# Mutating a nanobody against an ant MutL-domain protein

The target is a MutL C-terminal dimerisation domain-containing protein from ants (Formicidae), and the sequence used may be a single domain of it.

Target sequence: MFNKMKILLMMDQHAVHERIRYENLLLRYKAQNGGELLSTNLREPLAIKLPTEACNLLLRNKILLKKYGVNLGSLKENTLLIRTVPQCLITNSNHCNNKKILSKIYGLLNDILTKRNTTNHANMIPLTVHNAIASEACHGAIKFGDELTLDQCLYLVKLLKNTKFPNRCAHGRPTVVPVMELSELERRDTKKCGKKLNFAFLKSRHWM

Starting nanobody (VHH): EVQLVESGGGLVQAGGSLRLSCVASGITISDNVMAWYRQPPGNERDWVATITDDSTYYADSVKGRFTVSRDNAKNTLYLQMNSLEPEDTATYYCWDLKNNIWGQGTLVTVSS

Predicted structure:
């Protein structure tokens, strides 16, 4: 390959902003060393009843659970006491009822225990945590129809280039798609005057 | 409604085999930590076997004789029980961690 090809690209501004927000939120919810999710103490530790061997299985995995923001201990033979959860599960507190919190905890425990046997993914966090962060990222992101200035567009492109996964939003949709070669766009513009093309500000780039 | 329903229990002679089924409805169990437990008459509920996404674990008393498996297309957990002994007599329950729910149980009686 001798030369870079110039390609007109189209960006989904919601997907781009969601990706940027997701990765920033993930960093905020991790300890500075990058290995553990930040946790928060529950105002009242949550007692959960499980079968004795299920409690034993979870207790044998305390270090793994703590890595993902869960600190638990035994209250009695068939009861665990949950003292912390990942901050991301409760940060936008707290119109959730106790049943929703418990459902998220059971799902998180399941995700952690099953994930130690899954294939290696670039994102090594439980699905419950991923979904909470993705939802928060989505809710704060600019909408598809919002008008952006050129400076805002350039800023989004700059931020996107610094993300680890610039090609996909937190929900797996493409952030950027190719449309055509710029040489083809220039040929059409010179031959049929009068149509404005808003895509011409994008140029071919190597993504991070 | 979310349910686990066990079946396949019954009377069997020592040395025989049974296969228990646990059919889930209202939920998908394909990626769940699930387990079989049993309650012998007059005793506490004992752990039998656990399955995760691709690993299985067994109580020492059943290793080599029992096999836990699952069929995701049928949304069903299985317990294959071979070389049954009278001490395997119990009501057998399935359990799902993700929803923290139990089935109703199925009785297995092993006669000598």
């Amino acid at each position: 390959m001798f030369n870079k090809m110039k390609i007109l690209l189209m960006m989904d501004q919601h997907a781009v902003h969601e990706r940027i927000r997701y990765e920033n939120l993930l960093l905020r919810y991790k300890a500075q060393n990058g290995g553990e999710l930040l946790s928060t103490n529950l105002r009242e530790p949550l007692a959960i009843k499980l079968p004795t061997e299920a409690c034993n299985l979870l207790l044998r995995n305390k270090i793994l659970l703590k890595k993902y923001g869960v600190n638990l201990g035994s209250l009695k033979e068939n009861t665990l006491l949950i003292r912390t959860v990942p901050q991301c599960l409760i940060t936008n507190s707290n119109h959730c009822n106790n049943k929703k919190i418990l459902s998220k905890i059971y799902g998180l425990l399941n995700d952690i225990l099953t994930k130690r046997n899954t294939t290696n993914h670039a994102n090594m966090i439980p699905l419950t945590v991923h979904n909470a962060i993705a939802s928060e990222a989505c809710h704060g992101a600019i909408k598809f129809g919002d008008e952006l200035t050129l400076d805002q567009c350039l800023y989004l492109v700059k931020l996107l280039k610094n993300t680890k996964f610039p090609n996909r939003c937190a929900h797996g949709r493409p952030t950027v798609v190719p449309v055509m070669e710029l040489s083809e766009l220039e040929r059409r513009d010179t031959k049929k005057c009068g149509k404005k093309l808003n895509f011409a500000f994008l140029k071919s780039r190597h993504w991070m | 409604e979310v349910q686990l329903v066990e079946s396949g229990g019954g009377l069997v002679q020592a040395g025989g085999s049974l296969r228990l089924s646990c059919v889930a409805s209202g939920i998908t169990i394909s990626d769940n930590v699930m387990a079989w437990y049993r309650q012998p008459p007059g005793n506490e509920r004992d752990w039998v076997a656990t399955i995760t996404d691709d690993s299985t674990y067994y109580a020492d008393s059943v290793k080599g004789r029992f096999t836990v498996s699952r069929d995701n297309a049928k949304n069903t957990l299985y317990l294959q029980m071979n070389s049954l002994e009278p001490e395997d007599t119990a009501t057998y329950y399935c359990w799902d961690l993700k929803n923290n729910i139990w089935g109703q149980g199925t009785l297995v009686t092993v006669s000598s």

Numbering is sequential along each chain and follows no antibody scheme. The site is largely helical and joins two stretches of the target, one around K49 to A54 and the other around Y106 to T114.

At the start, the binder's framework residues Y37, W47 and W102, together with W95 of CDR3, cover target P51, E53 and A54. Other CDR residues reach target K49, L50 and the helix carrying N110. All structures and binding outcomes here are computed predictions, not measurements. Each design is compared with the best so far, called the working design.

## 1. N32L+L97Q

Predicted affinity with N32L+L97Q is severely compromised. In the starting binder, N32 in CDR1 only grazes target N110, while L97 in CDR3 rests against L50 and N110. The mutant has no reliable placement. A polar glutamine may suit nonpolar L50 poorly, though either mutation could be responsible.

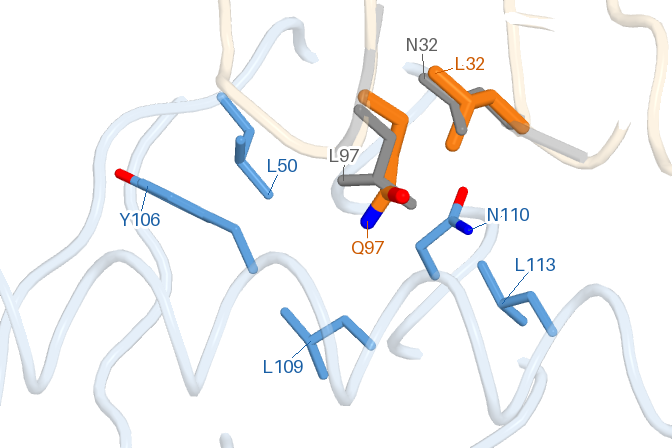
L97Q and N32L overlaid on the earlier pose near target L50, Y106 and N110, with old side chains gray, new ones orange and target residues blue. Throughout, dashed lines are the polar contacts of just the one model drawn; the text follows the consensus of the predictions, so the two can differ.

## 2. D54V+Y57W+L97I

In the prediction, D54V+Y57W+L97I seems to hurt binding badly. Binder D54 and Y57 in CDR2 have no lasting contact to lose. Isoleucine keeps position 97 hydrophobic but branches nearer the backbone, which may spoil the fit against target L50 and N110. The mutant's pose is too uncertain to check this.

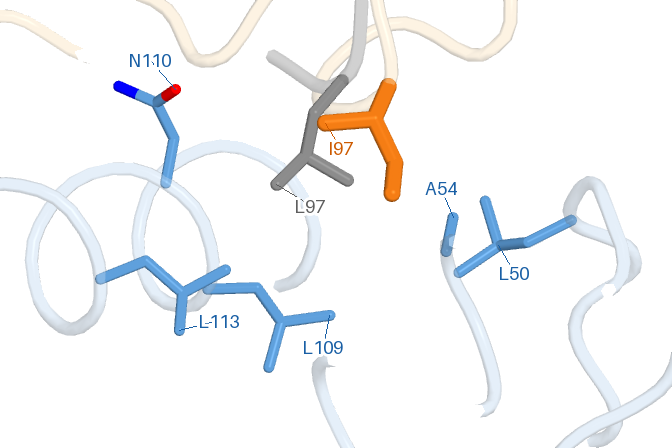
L97I overlaid on the earlier pose near target L50, A54 and N110.

## 3. D53Y+K98L

Carrying D53Y+K98L, the binder is expected to attach far less firmly. Its D53 in CDR2 originally lies against target T114, and K98 in CDR3 against N110. No dependable complex emerges after mutation. Tyrosine may be too bulky beside T114, or leucine may lack the reach and polar tip that suit the surface around N110.

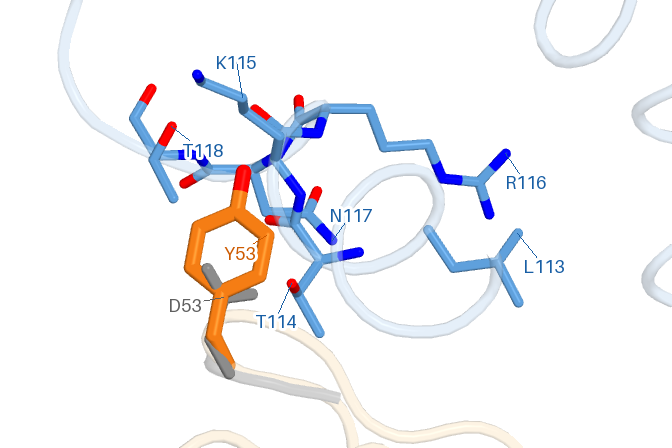
D53Y overlaid on the earlier pose near target L113, T114 and R116.

## 4. V33I+D54S+L97W

Computed affinity for V33I+D54S+L97W falls sharply. Binder V33 in CDR1 hydrogen-bonds through its backbone to target N110 and sets its side chain against L113. Enlarging both V33 and L97 may crowd the helix around N110, whereas D54S removes no steady contact. The mutant cannot be placed with confidence.

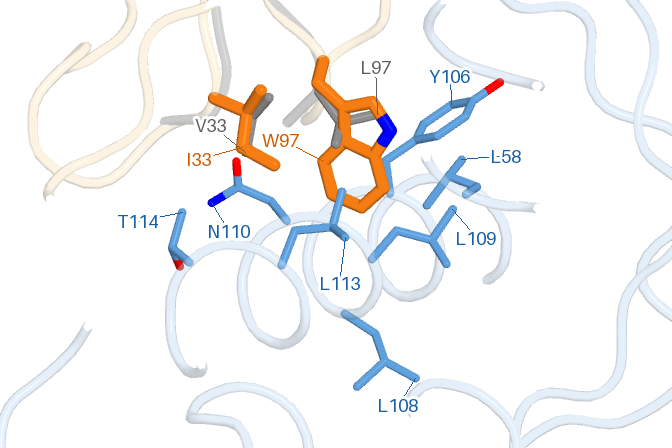
L97W and V33I overlaid on the earlier pose near target L109, N110 and L113.

## 5. D53S+Y57F+L97I

As modelled, D53S+Y57F+L97I appears very harmful to binding. Serine shortens the binder side chain that meets target T114, and Y57F removes a hydroxyl with no stable partner on the target. The new contacts are unresolved. L97I recurs in a poor design, suggesting that leucine's shape matters, but it again has companions.

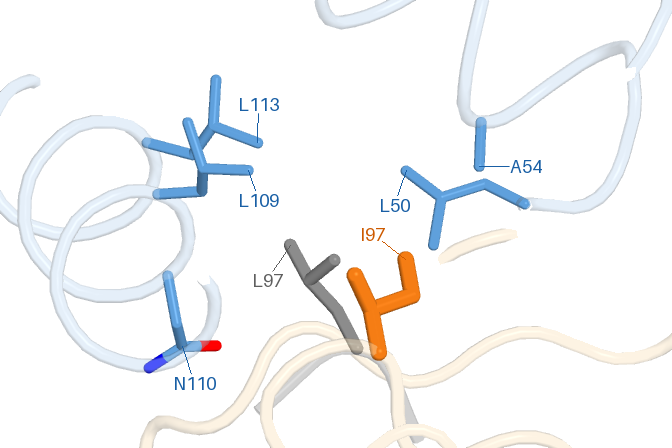
L97I set on the earlier pose beside target L50, N110 and L113.

## 6. T52S+S55F+N100G

With T52S+S55F+N100G, the binder is predicted to hold much more loosely. Its N100 in CDR3 hydrogen-bonds to the backbone of target K49 and to Y106, and also leans on that tyrosine. Glycine has no side chain to do this work, which plausibly explains the lack of a settled pose. Binder T52 and S55 in CDR2 make no consistent contact, though their mutations may contribute.

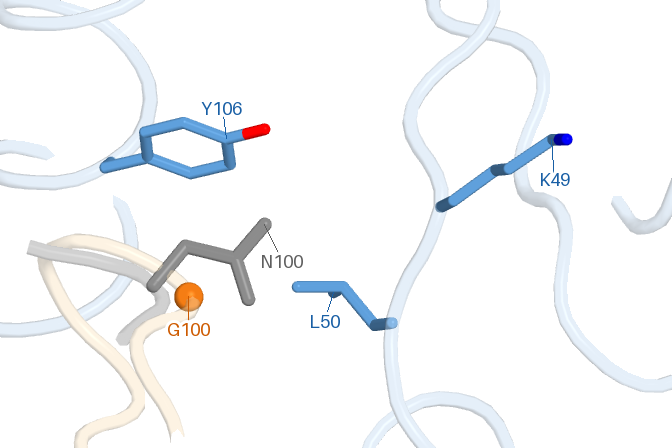
N100G overlaid on the earlier pose near target K49, L50 and Y106.

## 7. V33K+D53V

Modelled affinity for V33K+D53V is heavily compromised. Lysine brings a long, charged side chain to where binder V33 meets hydrophobic target L113, a likely mismatch that could also disturb the backbone bond to N110. D53V puts a short, branched group beside target T114. No trustworthy pose remains, and the effects cannot be separated.

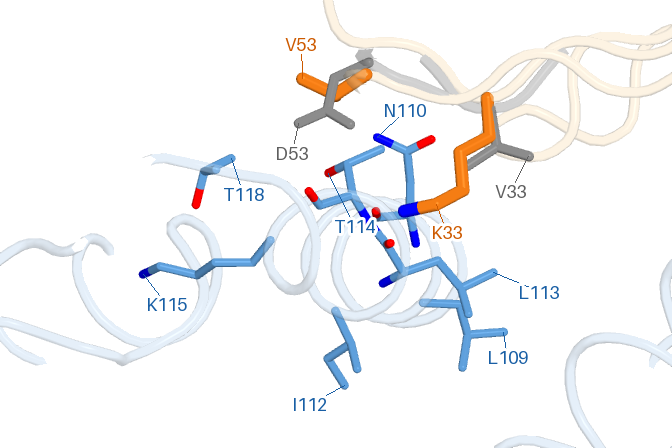
V33K and D53V overlaid on the earlier pose near target N110, L113 and T114.

## 8. V33Q+T52L+Y57D

V33Q+T52L+Y57D seems to weaken predicted binding greatly. Of these binder positions, only V33 steadily touches the target, and the mutant's placement is uncertain. Isoleucine, lysine and glutamine are all larger than valine, so space beside target L113 may be limited. The starting sequence is still the working design.

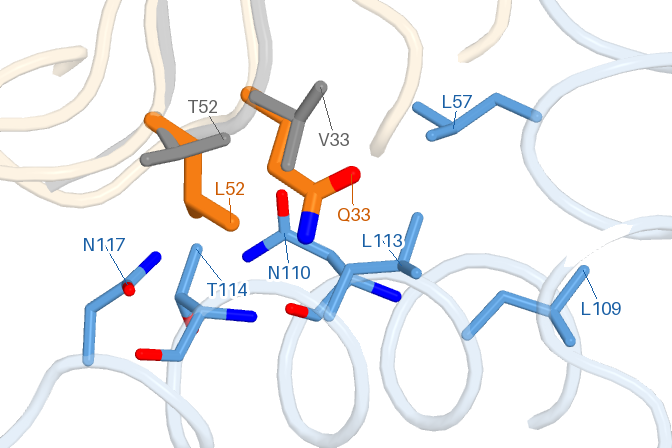
V33Q and T52L overlaid on the earlier pose near target L57, L113 and T114.

## 9. N32H+D53L+K98R

Carrying N32H+D53L+K98R, the binder is expected to attach far more firmly. Its R98 keeps lysine's contact with target N110, extends over G107 and hydrogen-bonds to the backbone of S103. Glycine leaves a helix surface exposed, which may suit arginine's flat, hydrogen-donating tip.

Binder L53 meets target T114 as aspartate did, perhaps matching the threonine methyl group better. H32 only brushes target N110 and T114. Arginine shows the clearest change in contacts, but the gain belongs to the set, and all three mutations enter the working design.

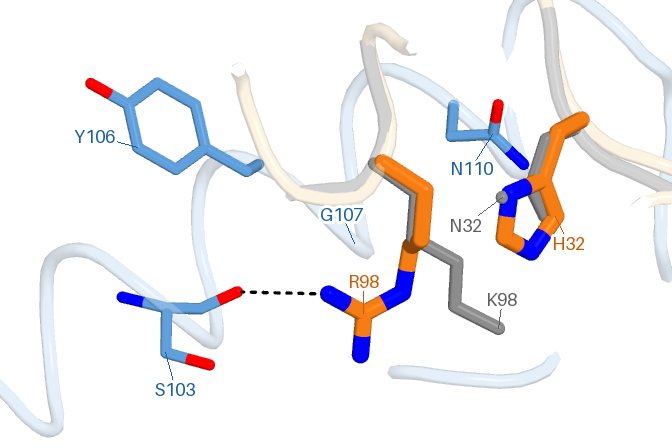
K98R and N32H with target S103, Y106, G107 and N110.

## 10. L97A+R98G+N100S

Predicted affinity for L97A+R98G+N100S drops steeply. These mutations shrink the CDR3 side chains that, in the working design, span target K49, L50, S103, Y106, G107 and N110. The trimmed loop probably cannot bridge the two stretches of the site, and no convincing complex is found.

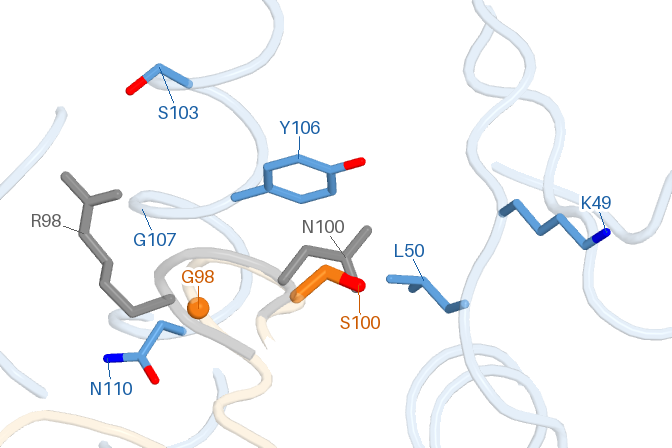
R98G and N100S overlaid on the earlier pose near target K49, S103, Y106 and G107.

## 11. T52S+N100M

T52S+N100M looks highly damaging to computed binding. Binder T52 still lacks a steady contact, whereas N100 lies against target L50 and Y106 and bonds to Y106 and the K49 backbone. The mutant's pose is unreliable. Methionine offers bulk without an amide, suggesting that filling this space is not enough, although T52S may share the blame.

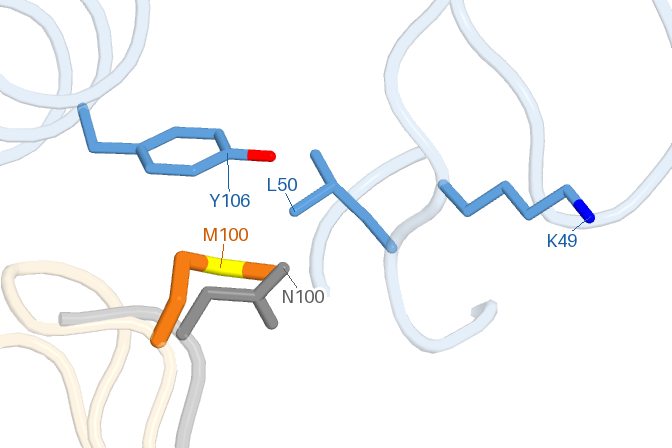
N100M with target K49, L50 and Y106.

## 12. T52Y+R98T

With T52Y+R98T, the binder's predicted grip is much weaker. Threonine is probably too short to follow arginine across target G107 to the S103 backbone. Tyrosine also adds a large ring to CDR2, and without a credible pose it is unclear whether that ring fits.

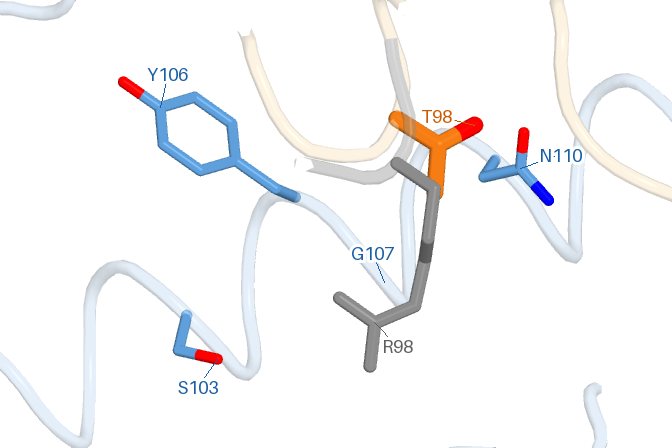
R98T overlaid on the earlier pose near target S103, G107 and N110.

## 13. H32N+L97F+R98K

Expected affinity for H32N+L97F+R98K is strongly compromised. Binder positions 32 and 98 revert to their starting residues, giving up the arginine that reaches target S103 and G107. Phenylalanine puts a rigid ring where L97 meets target L50 and N110, and the pose becomes uncertain. Since the starting design accommodates N32 and K98, the ring is a reasonable suspect.

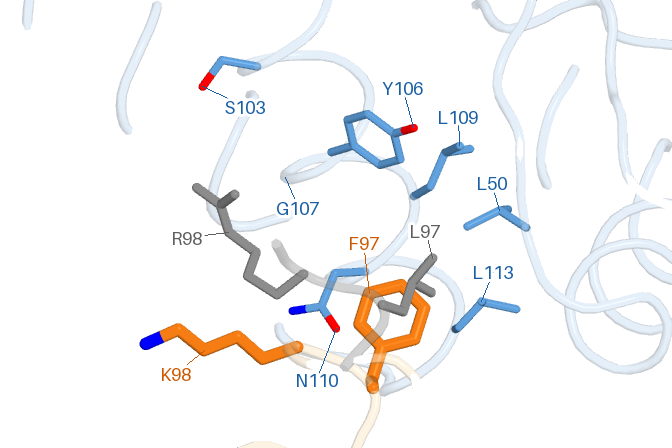
L97F and R98K with target L50, S103, G107 and N110.

## 14. L53G+R98L+N100F

In the model, L53G+R98L+N100F seems to hurt binding severely. Glycine removes the binder side chain facing target T114. The CDR3 mutations swap hydrogen-bonding groups for hydrocarbons, which presumably leaves target K49, S103 and Y106 without their polar partners. No clear binding arrangement replaces the old one.

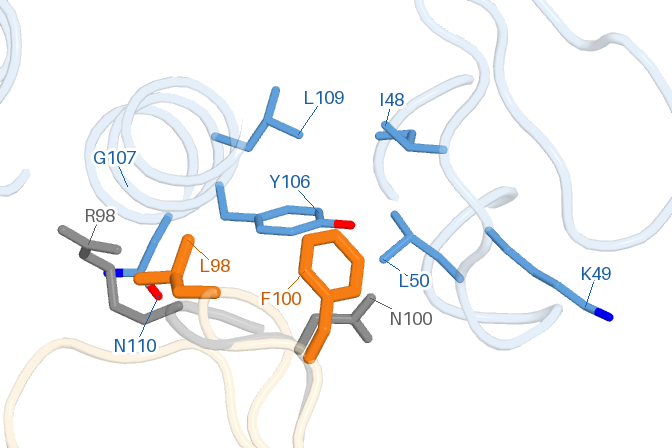
N100F and R98L overlaid on the earlier pose near target K49, Y106 and G107.

## 15. D31N+T52I

Carrying D31N+T52I, the binder is predicted to attach more firmly. Its I52 settles against target L57 and T114, where threonine had no steady contact. In CDR1, N31 retains the backbone hydrogen bond to target N110 and the contact with R116 that D31 makes in the working design, but gives up the salt bridge to R116. Binder L97 also loses touch with target L50.

The new hydrophobic contact plausibly outweighs these losses, though neither mutation is tested alone. Both join the working design.

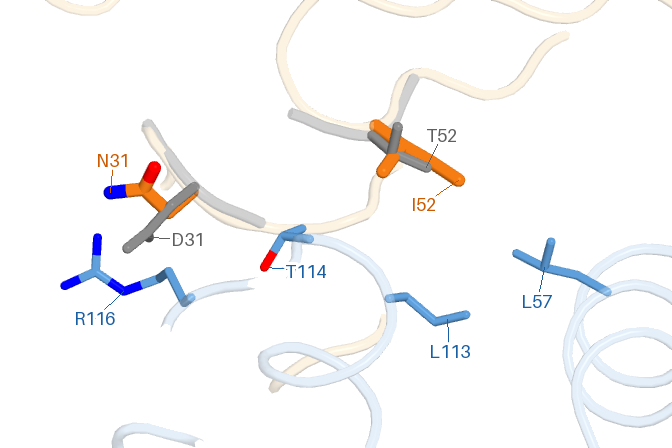
D31N and T52I with target L57, L113, T114 and R116.

## 16. W95M+N100F

Computed affinity for W95M+N100F is greatly reduced. Binder W95 lays a broad ring against target P51 and A54, a surface that flexible methionine may cover poorly. N100F again removes the amide serving target K49 and Y106. Either loss could account for the poorly defined pose.

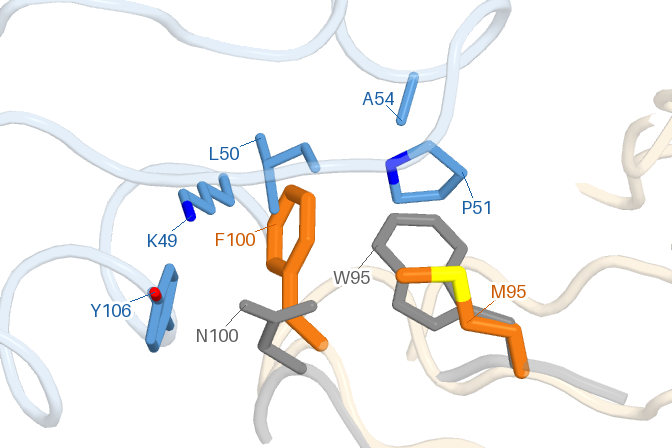
N100F and W95M overlaid on the earlier pose near target K49, P51, A54 and Y106.

## 17. I52V+R98H+N100G

I52V+R98H+N100G appears to do major harm to predicted binding. Valine shortens the binder's reach toward target L57 and T114, histidine may fall short of arginine's coverage of G107 and N110, and glycine removes the amide beside K49 and Y106. The mutant finds no secure placement, and the working design stands.

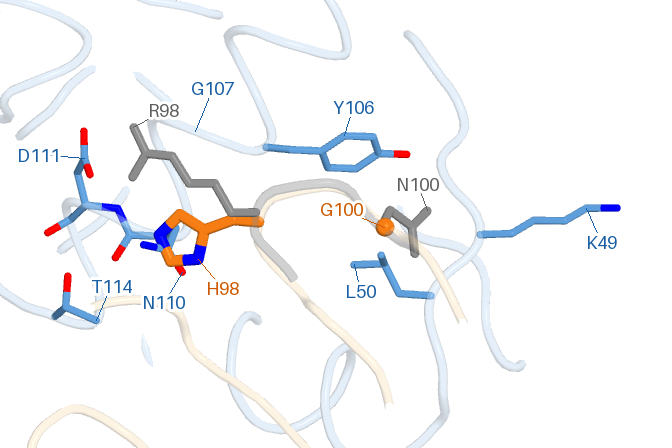
R98H and N100G overlaid on the earlier pose near target K49, Y106, G107 and N110.

## The resulting design and what the target favors

The best design is number 15, which carries D31N+N32H+T52I+D53L+K98R relative to the start. It is predicted to bind far better than the starting nanobody, with a confidently modelled interface.

Final sequence: EVQLVESGGGLVQAGGSLRLSCVASGITISNHVMAWYRQPPGNERDWVATIILDSTYYADSVKGRFTVSRDNAKNTLYLQMNSLEPEDTATYYCWDLRNNIWGQGTLVTVSS

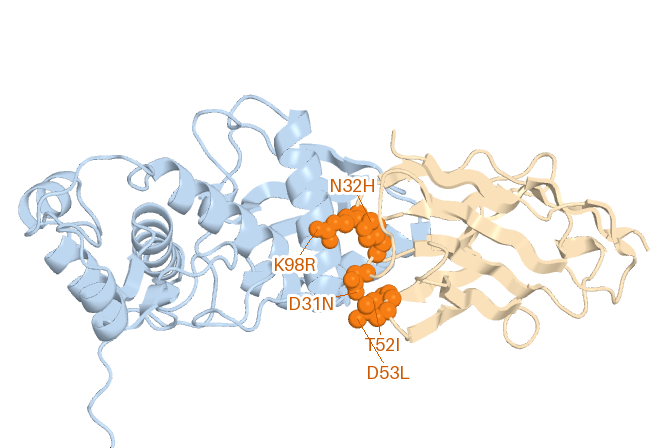
The whole final complex, with the target pale blue, the binder pale orange and side chains that differ from the start as orange spheres.

The predictions favor aromatic cover over target P51, E53 and A54, supplied by binder Y37, W47, W95 and W102, with Y37 also bonding to the E53 backbone. In CDR3 they favor asparagine at 100, linking the target's K49 backbone to Y106, and arginine at 98, lying across G107 and N110. The arginine's bond to S103 is not seen in the final interface, so it may be dispensable.

Toward target L57, L113 and T114, the preference is for aliphatic side chains of particular shapes: binder V33, I52 and L53. The backbones of binder N31 and V33 hold target N110, and a salt bridge to R116 appears unnecessary. Binder E44 sits near the like-charged target E77, a possible repulsion that remains untested.

The predictions disfavor designs that enlarge V33, shorten R98, or replace W95, N100 or L97, although the final contacts do not explain the preference for L97. Added hydrophobicity is no general remedy, since leucine, valine and tyrosine at 52 all occur in poor designs. Because every design changes several residues, these preferences are inferences from combinations, and they point to keeping the aromatic cover and polar CDR3 contacts while fitting CDR2 closely against target L57 and T114.